The target is ferrous iron transport protein A, a small bacterial protein associated with iron uptake. The site is a patch of strands and an adjoining loop, approached here by a helical minibinder of 92 residues.

Target sequence: MEGRVVLLNGDMVGVRLNDSSYSVFRMIDQLKQVPVEIGDSFIGSLSTTGPQLLLHCRTQQWVEVRIKLARSQIAAKTKRFIRSSTPRLAH

Starting binder: MSRRERRRRALRALGAFREFAQELQRELGALKRAGVPPESPEARRVLGLVADADDNYGELYRALRRGPDRALRVARRNRRFQRRAERRLAAA

Nothing here has been assayed: all structures and effects on binding are a model's predictions. Each round is compared with the parent sequence, the best design up to that point.

## Round 1: D54S

What does D54S do in the binder's second helix? It brings a large predicted loss. D54 hydrogen-bonds to the target's loop, through the backbone of L46, S47 and T48 and the last two side chains. Serine, shorter and uncharged, probably cannot sustain that network, and no reliable pose emerges.

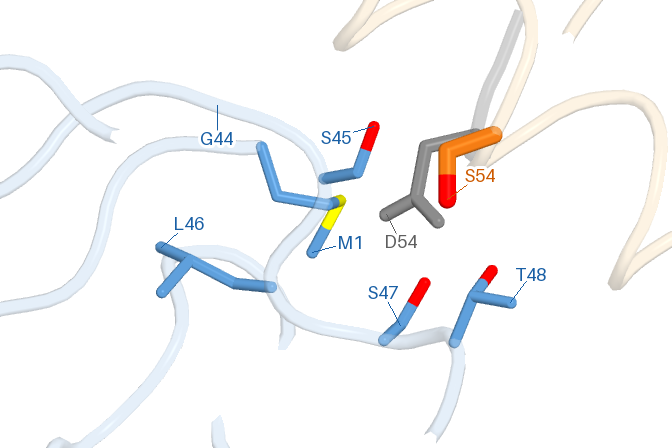
D54S overlaid on the parent's pose near target S45, L46, S47 and T48, with the old side chain gray, the new one orange and target residues blue. In every panel, a dashed line is a polar contact in that particular model; the discussion ignores those that don't recur across predictions.

## Round 2: A43I/A51F/D55K

How does A43I/A51F/D55K fare in the same helix? The predicted loss is large, and the binder's placement becomes uncertain. The two alanines lie against target W62 and G44, where extra bulk may not fit. Lysine also puts a positive charge where D55 pairs with target R71. Any of the three could be responsible.

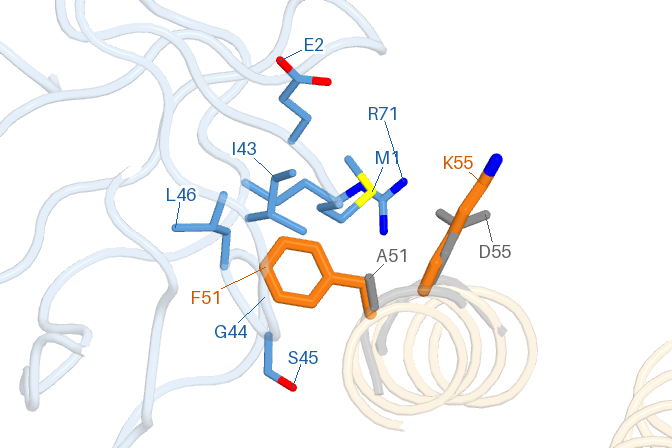
A51F and D55K overlaid on the parent's pose near target M1, G44 and R71.

## Round 3: D54R/D55R

What if both neighboring aspartates change, in D54R/D55R? A large predicted loss follows, with no dependable pose. Arginine cannot accept the hydrogen bonds that D54 takes from the target's loop, and at binder position 55 it would likely repel target R71.

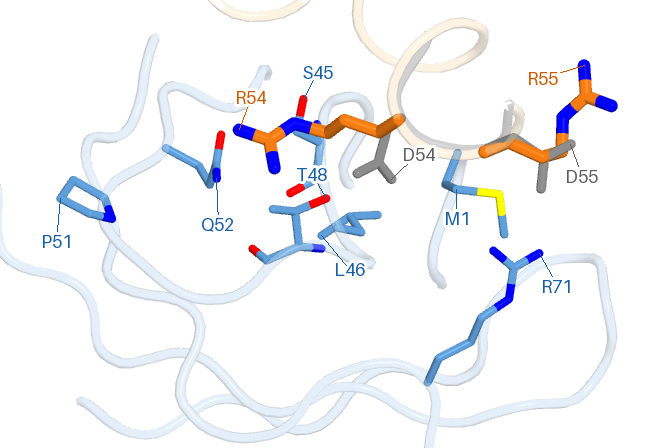
D54R and D55R overlaid on the parent's pose near target S45, T48 and R71.

## Round 4: L28A/E39R

What comes of L28A/E39R, in the binder's first helix and the loop after it? The pair gives a large predicted loss and no settled pose. L28 rests on target L53 and W62, while E39 only grazes target Q60. Lost hydrophobic packing is the likelier cause, though neither substitution is tested alone.

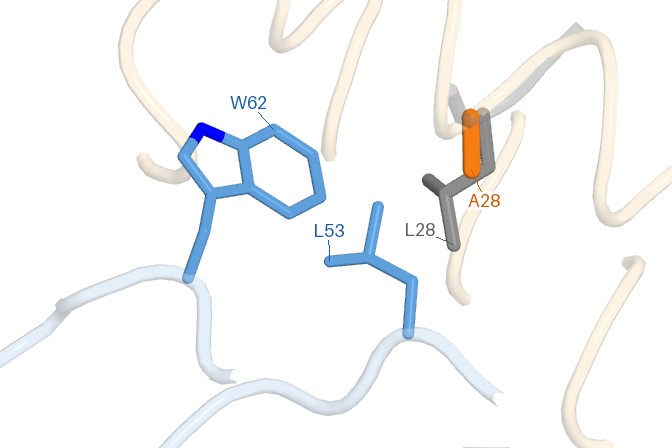
L28A beside target L53 and W62.

## Round 5: L28M/L47M/R62F

And L28M/L47M/R62F, across the first two helices? This is a large predicted loss, without a credible pose. Phenylalanine removes a positive charge near target R71, but flexible methionines may fit less snugly than the leucines do, L28 against target L53 and W62 and L47 against target I43 and L55.

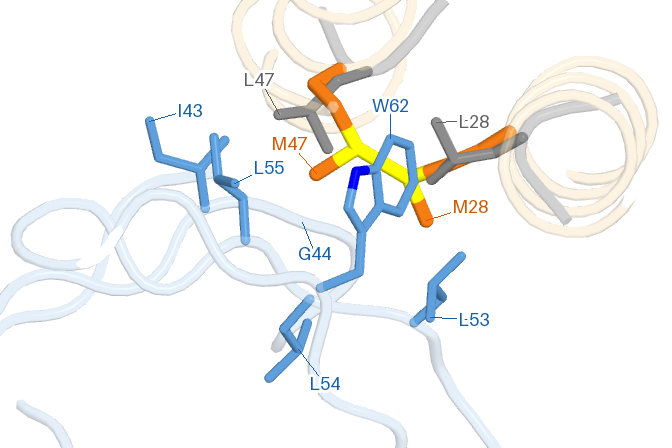
L47M and L28M near target I43, L53, L55 and W62.

## Round 6: V36Y

What does V36Y do in the binder's loop? It yields a predicted gain and joins the parent sequence. V36 only brushes target W62, whereas Y36 makes a backbone hydrogen bond to it. That bond needs no aromatic ring, so the contacts leave tyrosine's own role unclear.

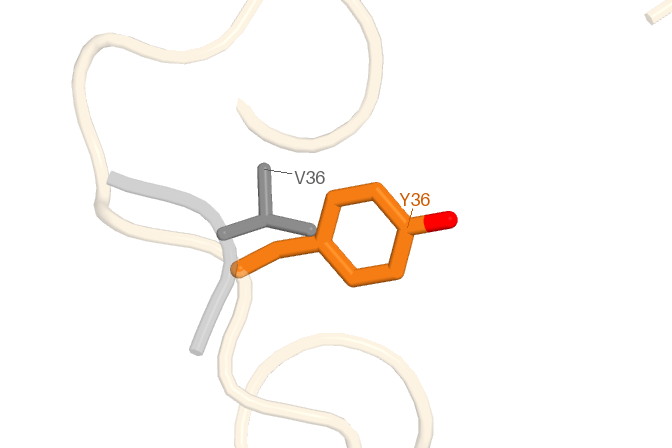
V36Y, with no target residue near enough to be drawn.

## Round 7: L11A/D54R

How does the new parent respond to L11A/D54R? With a large predicted loss, and no trustworthy pose. Binder L11 has no lasting contact with the target, although it could support the fold. The more direct suspect is arginine, which removes D54's means of bonding to target L46 and S47.

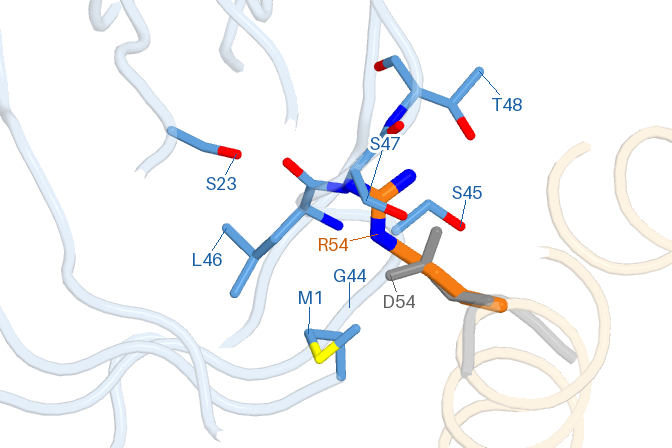
D54R overlaid on the parent's pose near target S45, L46 and S47.

## Round 8: P38A/A51R/D55R

What is the effect of P38A/A51R/D55R, spanning the loop and second helix? The model predicts a large loss and cannot place the binder with confidence. P38 nestles against target L55, Q61 and W62, and alanine offers less surface and rigidity. The arginines also add bulk where A51 and D55 meet target M1, so the cause is unresolved.

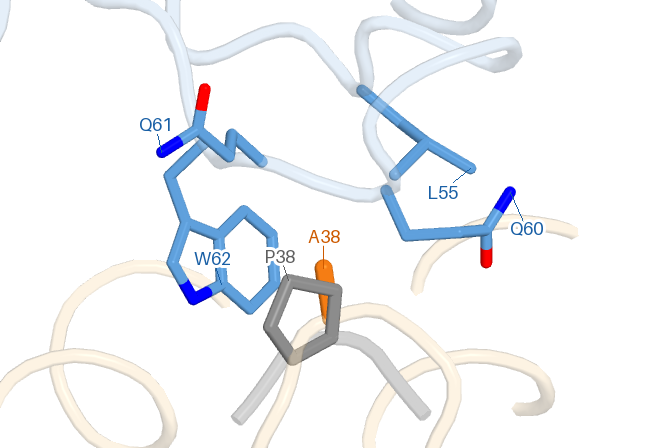
P38A near target L55, Q60, Q61 and W62.

## Round 9: E39S/G58N

Where does E39S/G58N lead? To a predicted gain, and both substitutions are kept. In the second helix, G58 scarcely reaches target R71, but N58 lies against it and hydrogen-bonds to both R71 and target S47. In the binder's loop, S39 gives up a faint contact with target Q60, which P38 now meets. Either change may help.

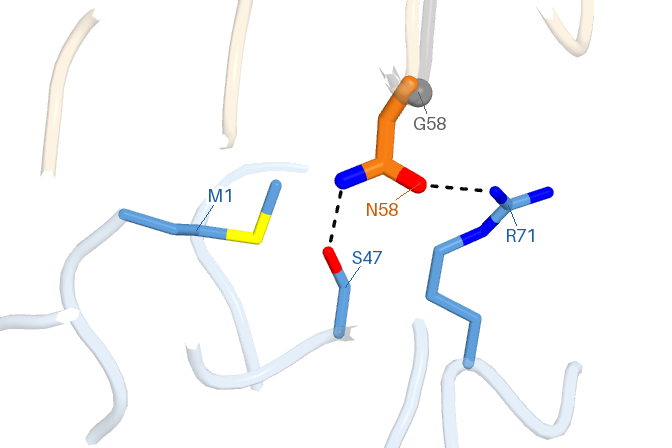
G58N near target M1, S47 and R71.

## Round 10: L28W/D55M

What happens with L28W/D55M, one in each of the first two helices? The result is a large predicted loss and an undetermined pose. Tryptophan may be too big for L28's place against target L53 and W62. Methionine removes the charge of D55, which touches target M1 in this parent.

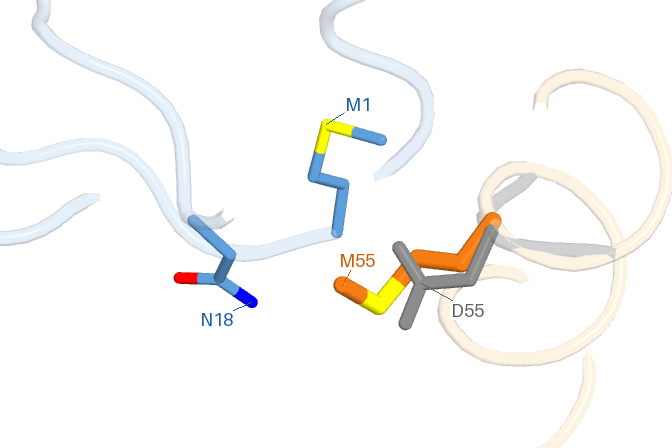
D55M overlaid on the parent's pose near target M1 and N18.

## Round 11: P38Y/D54P

What about P38Y/D54P, which removes one proline and adds another? It incurs a large predicted loss, with no convincing pose. Tyrosine may crowd the surface around target L55 and W62 that P38 covers. Proline cannot make D54's hydrogen bonds to target L46 and S47, and may distort the helix.

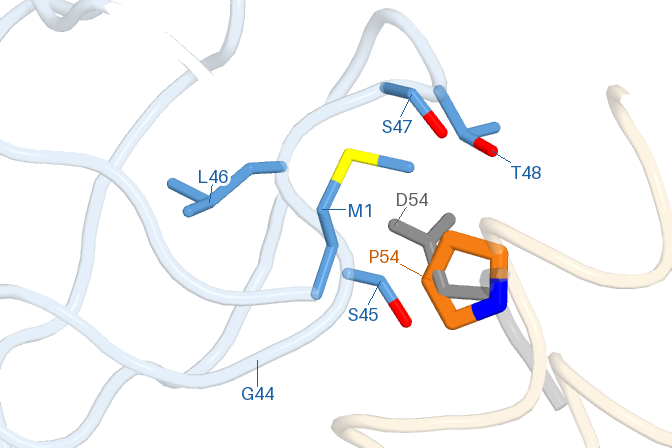
D54P overlaid on the parent's pose near target S45, L46 and S47.

## Round 12: N58V/F81W

How does N58V/F81W, in the second and third helices, compare? It earns a predicted gain and becomes the parent sequence. V58 trades asparagine's hydrogen bonds for packing against target M1 and R71, suggesting that nonpolar contact serves here too. Binder position 81 makes no persistent target contact with either ring, but an indirect contribution is possible.

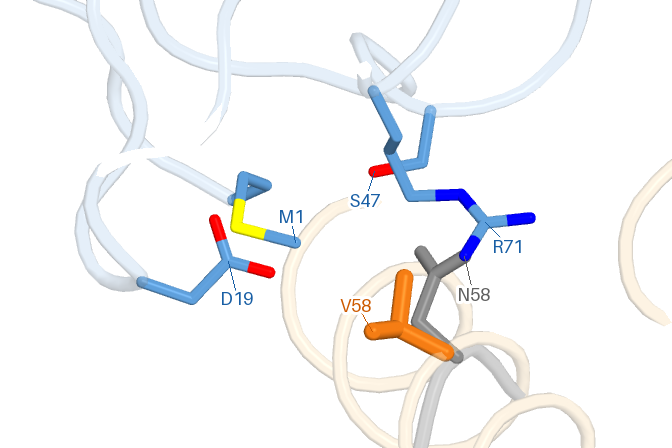
N58V near target M1, S47 and R71.

## Round 13: D54N/L60E

What does D54N/L60E do to the second helix? Predicted binding is essentially unchanged, and the parent stays. The pose shifts: N54 hydrogen-bonds to target S45 and leans on T48, replacing D54's bonds to L46 and S47. Binder D55 now engages target S47 and R71, perhaps offsetting the loss of binder Q25's bonds to target S45 and Q52. Binder position 60 makes no steady contact either way.

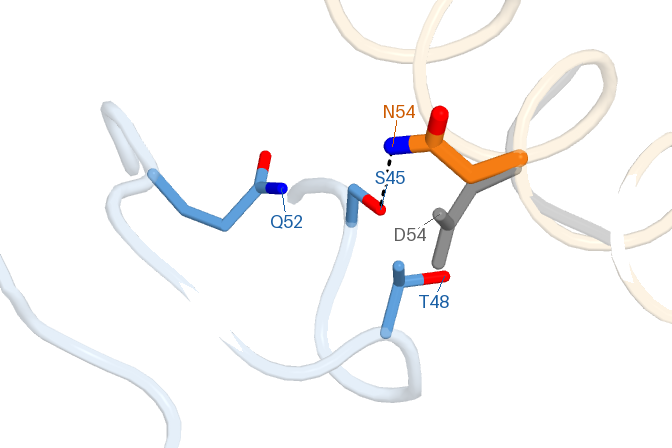
D54N near target S45, T48 and Q52, with the old binder overlaid on the new pose.

## Round 14: L28W/D54R/V58D

How does L28W/D54R/V58D turn out? As a large predicted loss, lacking a reliable pose. Three binder contacts are altered together: L28 against target L53 and W62, D54 on the target's loop, and V58 against target M1 and R71. Their effects cannot be separated.

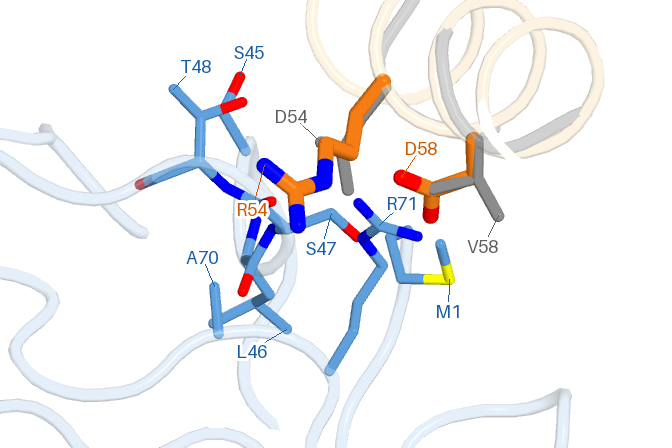
D54R and V58D overlaid on the parent's pose near target M1, S47 and R71.

## Round 15: L28W/P37W/P38Q

What follows from L28W/P37W/P38Q, in the first helix and loop? A large predicted loss, in a different pose. W28 reaches target L53 and E64, and W37 covers target L53 and W62, which P37 hardly meets. Q38, however, keeps none of proline's packing on target L55, Q61 and W62. The new aromatic contacts apparently fail to compensate for the rearrangement.

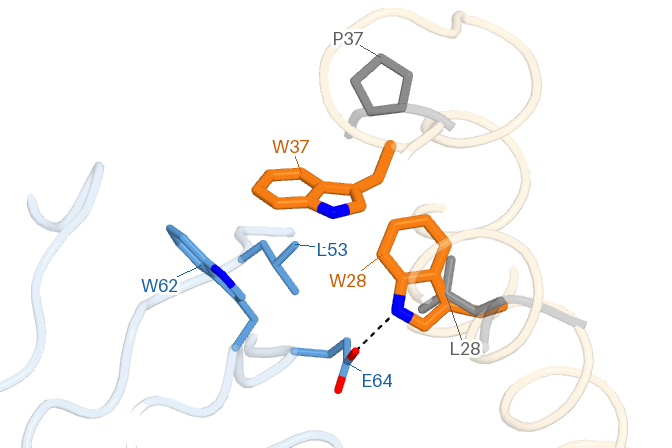
L28W and P37W near target L53, W62 and E64, with the old binder overlaid on the new pose.

## Round 16: A51R/V58D

What do the two charges of A51R/V58D bring? They bring a predicted loss. R51 keeps the backbone bond to target M1 and adds packing on M1 and I43. D58 forms a salt bridge with target R71, but loses valine's contact with M1 and sits near target D19, whose like charge may outweigh the benefit.

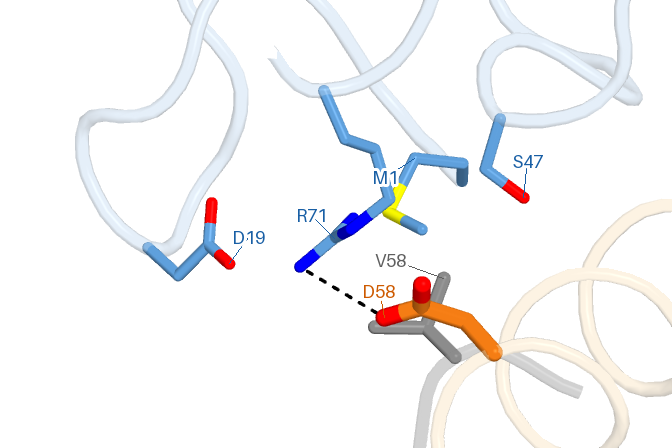
V58D near target M1, D19 and R71.

## Round 17: D54N

What does D54N do alone? It causes a large predicted loss. N54 still touches target M1 and S45 and bonds to the L46 backbone, but the bonds to S47 disappear, as does binder K32's packing on target E64. In this pose, a neutral amide seems a poor stand-in for the carboxylate.

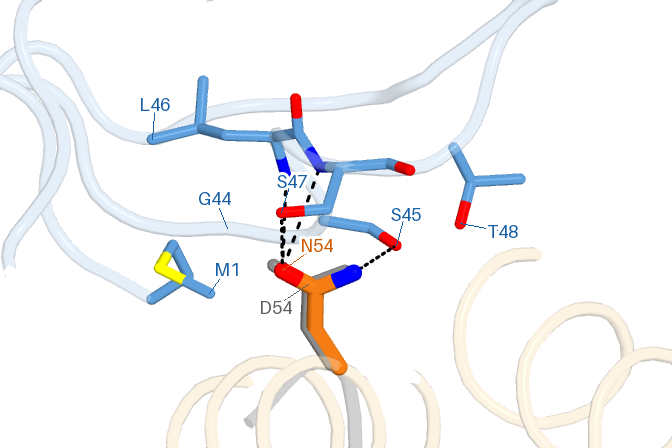
D54N near target M1, S45, L46 and S47.

## Round 18: Y36V/G48F/D54N

And D54N as part of Y36V/G48F/D54N? The combination delivers a predicted gain and is kept. V36 retains the backbone bond to target W62, and F48 packs against target I43, where glycine made no lasting contact. The pose shifts, with N54 bonding to target S45 and resting on T48, as in round 13. Binder L47 moves from target I43 to L54 and W62, binder L31 joins it on W62, and binder Q25 loses its hydrogen bonds. F48 may favor a pose that suits asparagine, but it is never tested alone.

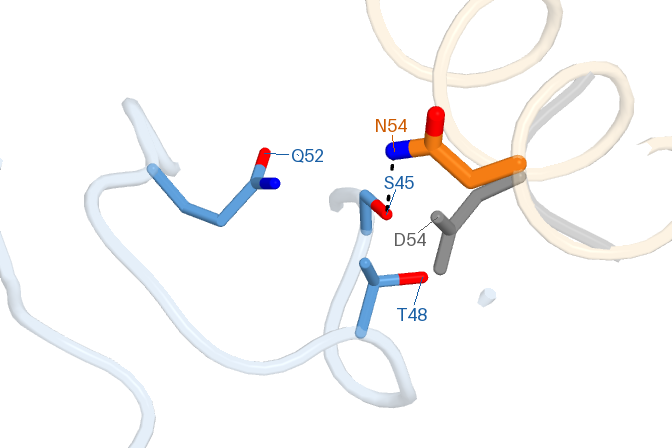
D54N near target S45, T48 and Q52, with the old binder overlaid on the new pose.

## What the target wants

The best design is that of round 18, carrying E39S/G48F/D54N/G58V/F81W. It shows a large predicted gain over the start and a confidently modelled interface.

Final binder: MSRRERRRRALRALGAFREFAQELQRELGALKRAGVPPSSPEARRVLFLVADANDNYVELYRALRRGPDRALRVARRNRRWQRRAERRLAAA

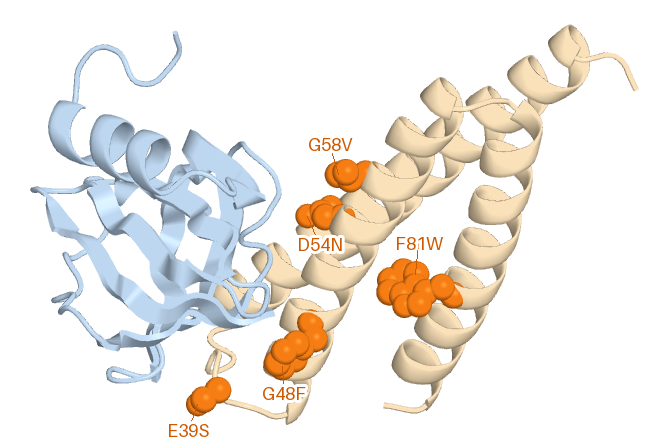
The final complex, with the target pale blue, the binder pale orange and side chains that differ from the start as orange spheres.

The predictions favor close hydrophobic packing around target W62 and L53, supplied by binder L28, L31, P38, A43, L47 and the long side chain of K32. A backbone bond from binder V36 to W62 and an aromatic F48 against target I43 extend this patch.

At the target's loop, they favor a small A51 and a compact hydrogen-bonding residue at binder position 54: aspartate in the original pose, asparagine in the shifted one. Acidic D55 complements target S47 and R71. At binder position 58, neutral asparagine and valine both accompany predicted gains, while aspartate near target D19 accompanies losses.

They disfavor serine, arginine or proline at binder position 54, positive charge at 55, and replacing L28 or P38. Most of these warnings come from combined substitutions, so each is tentative on its own.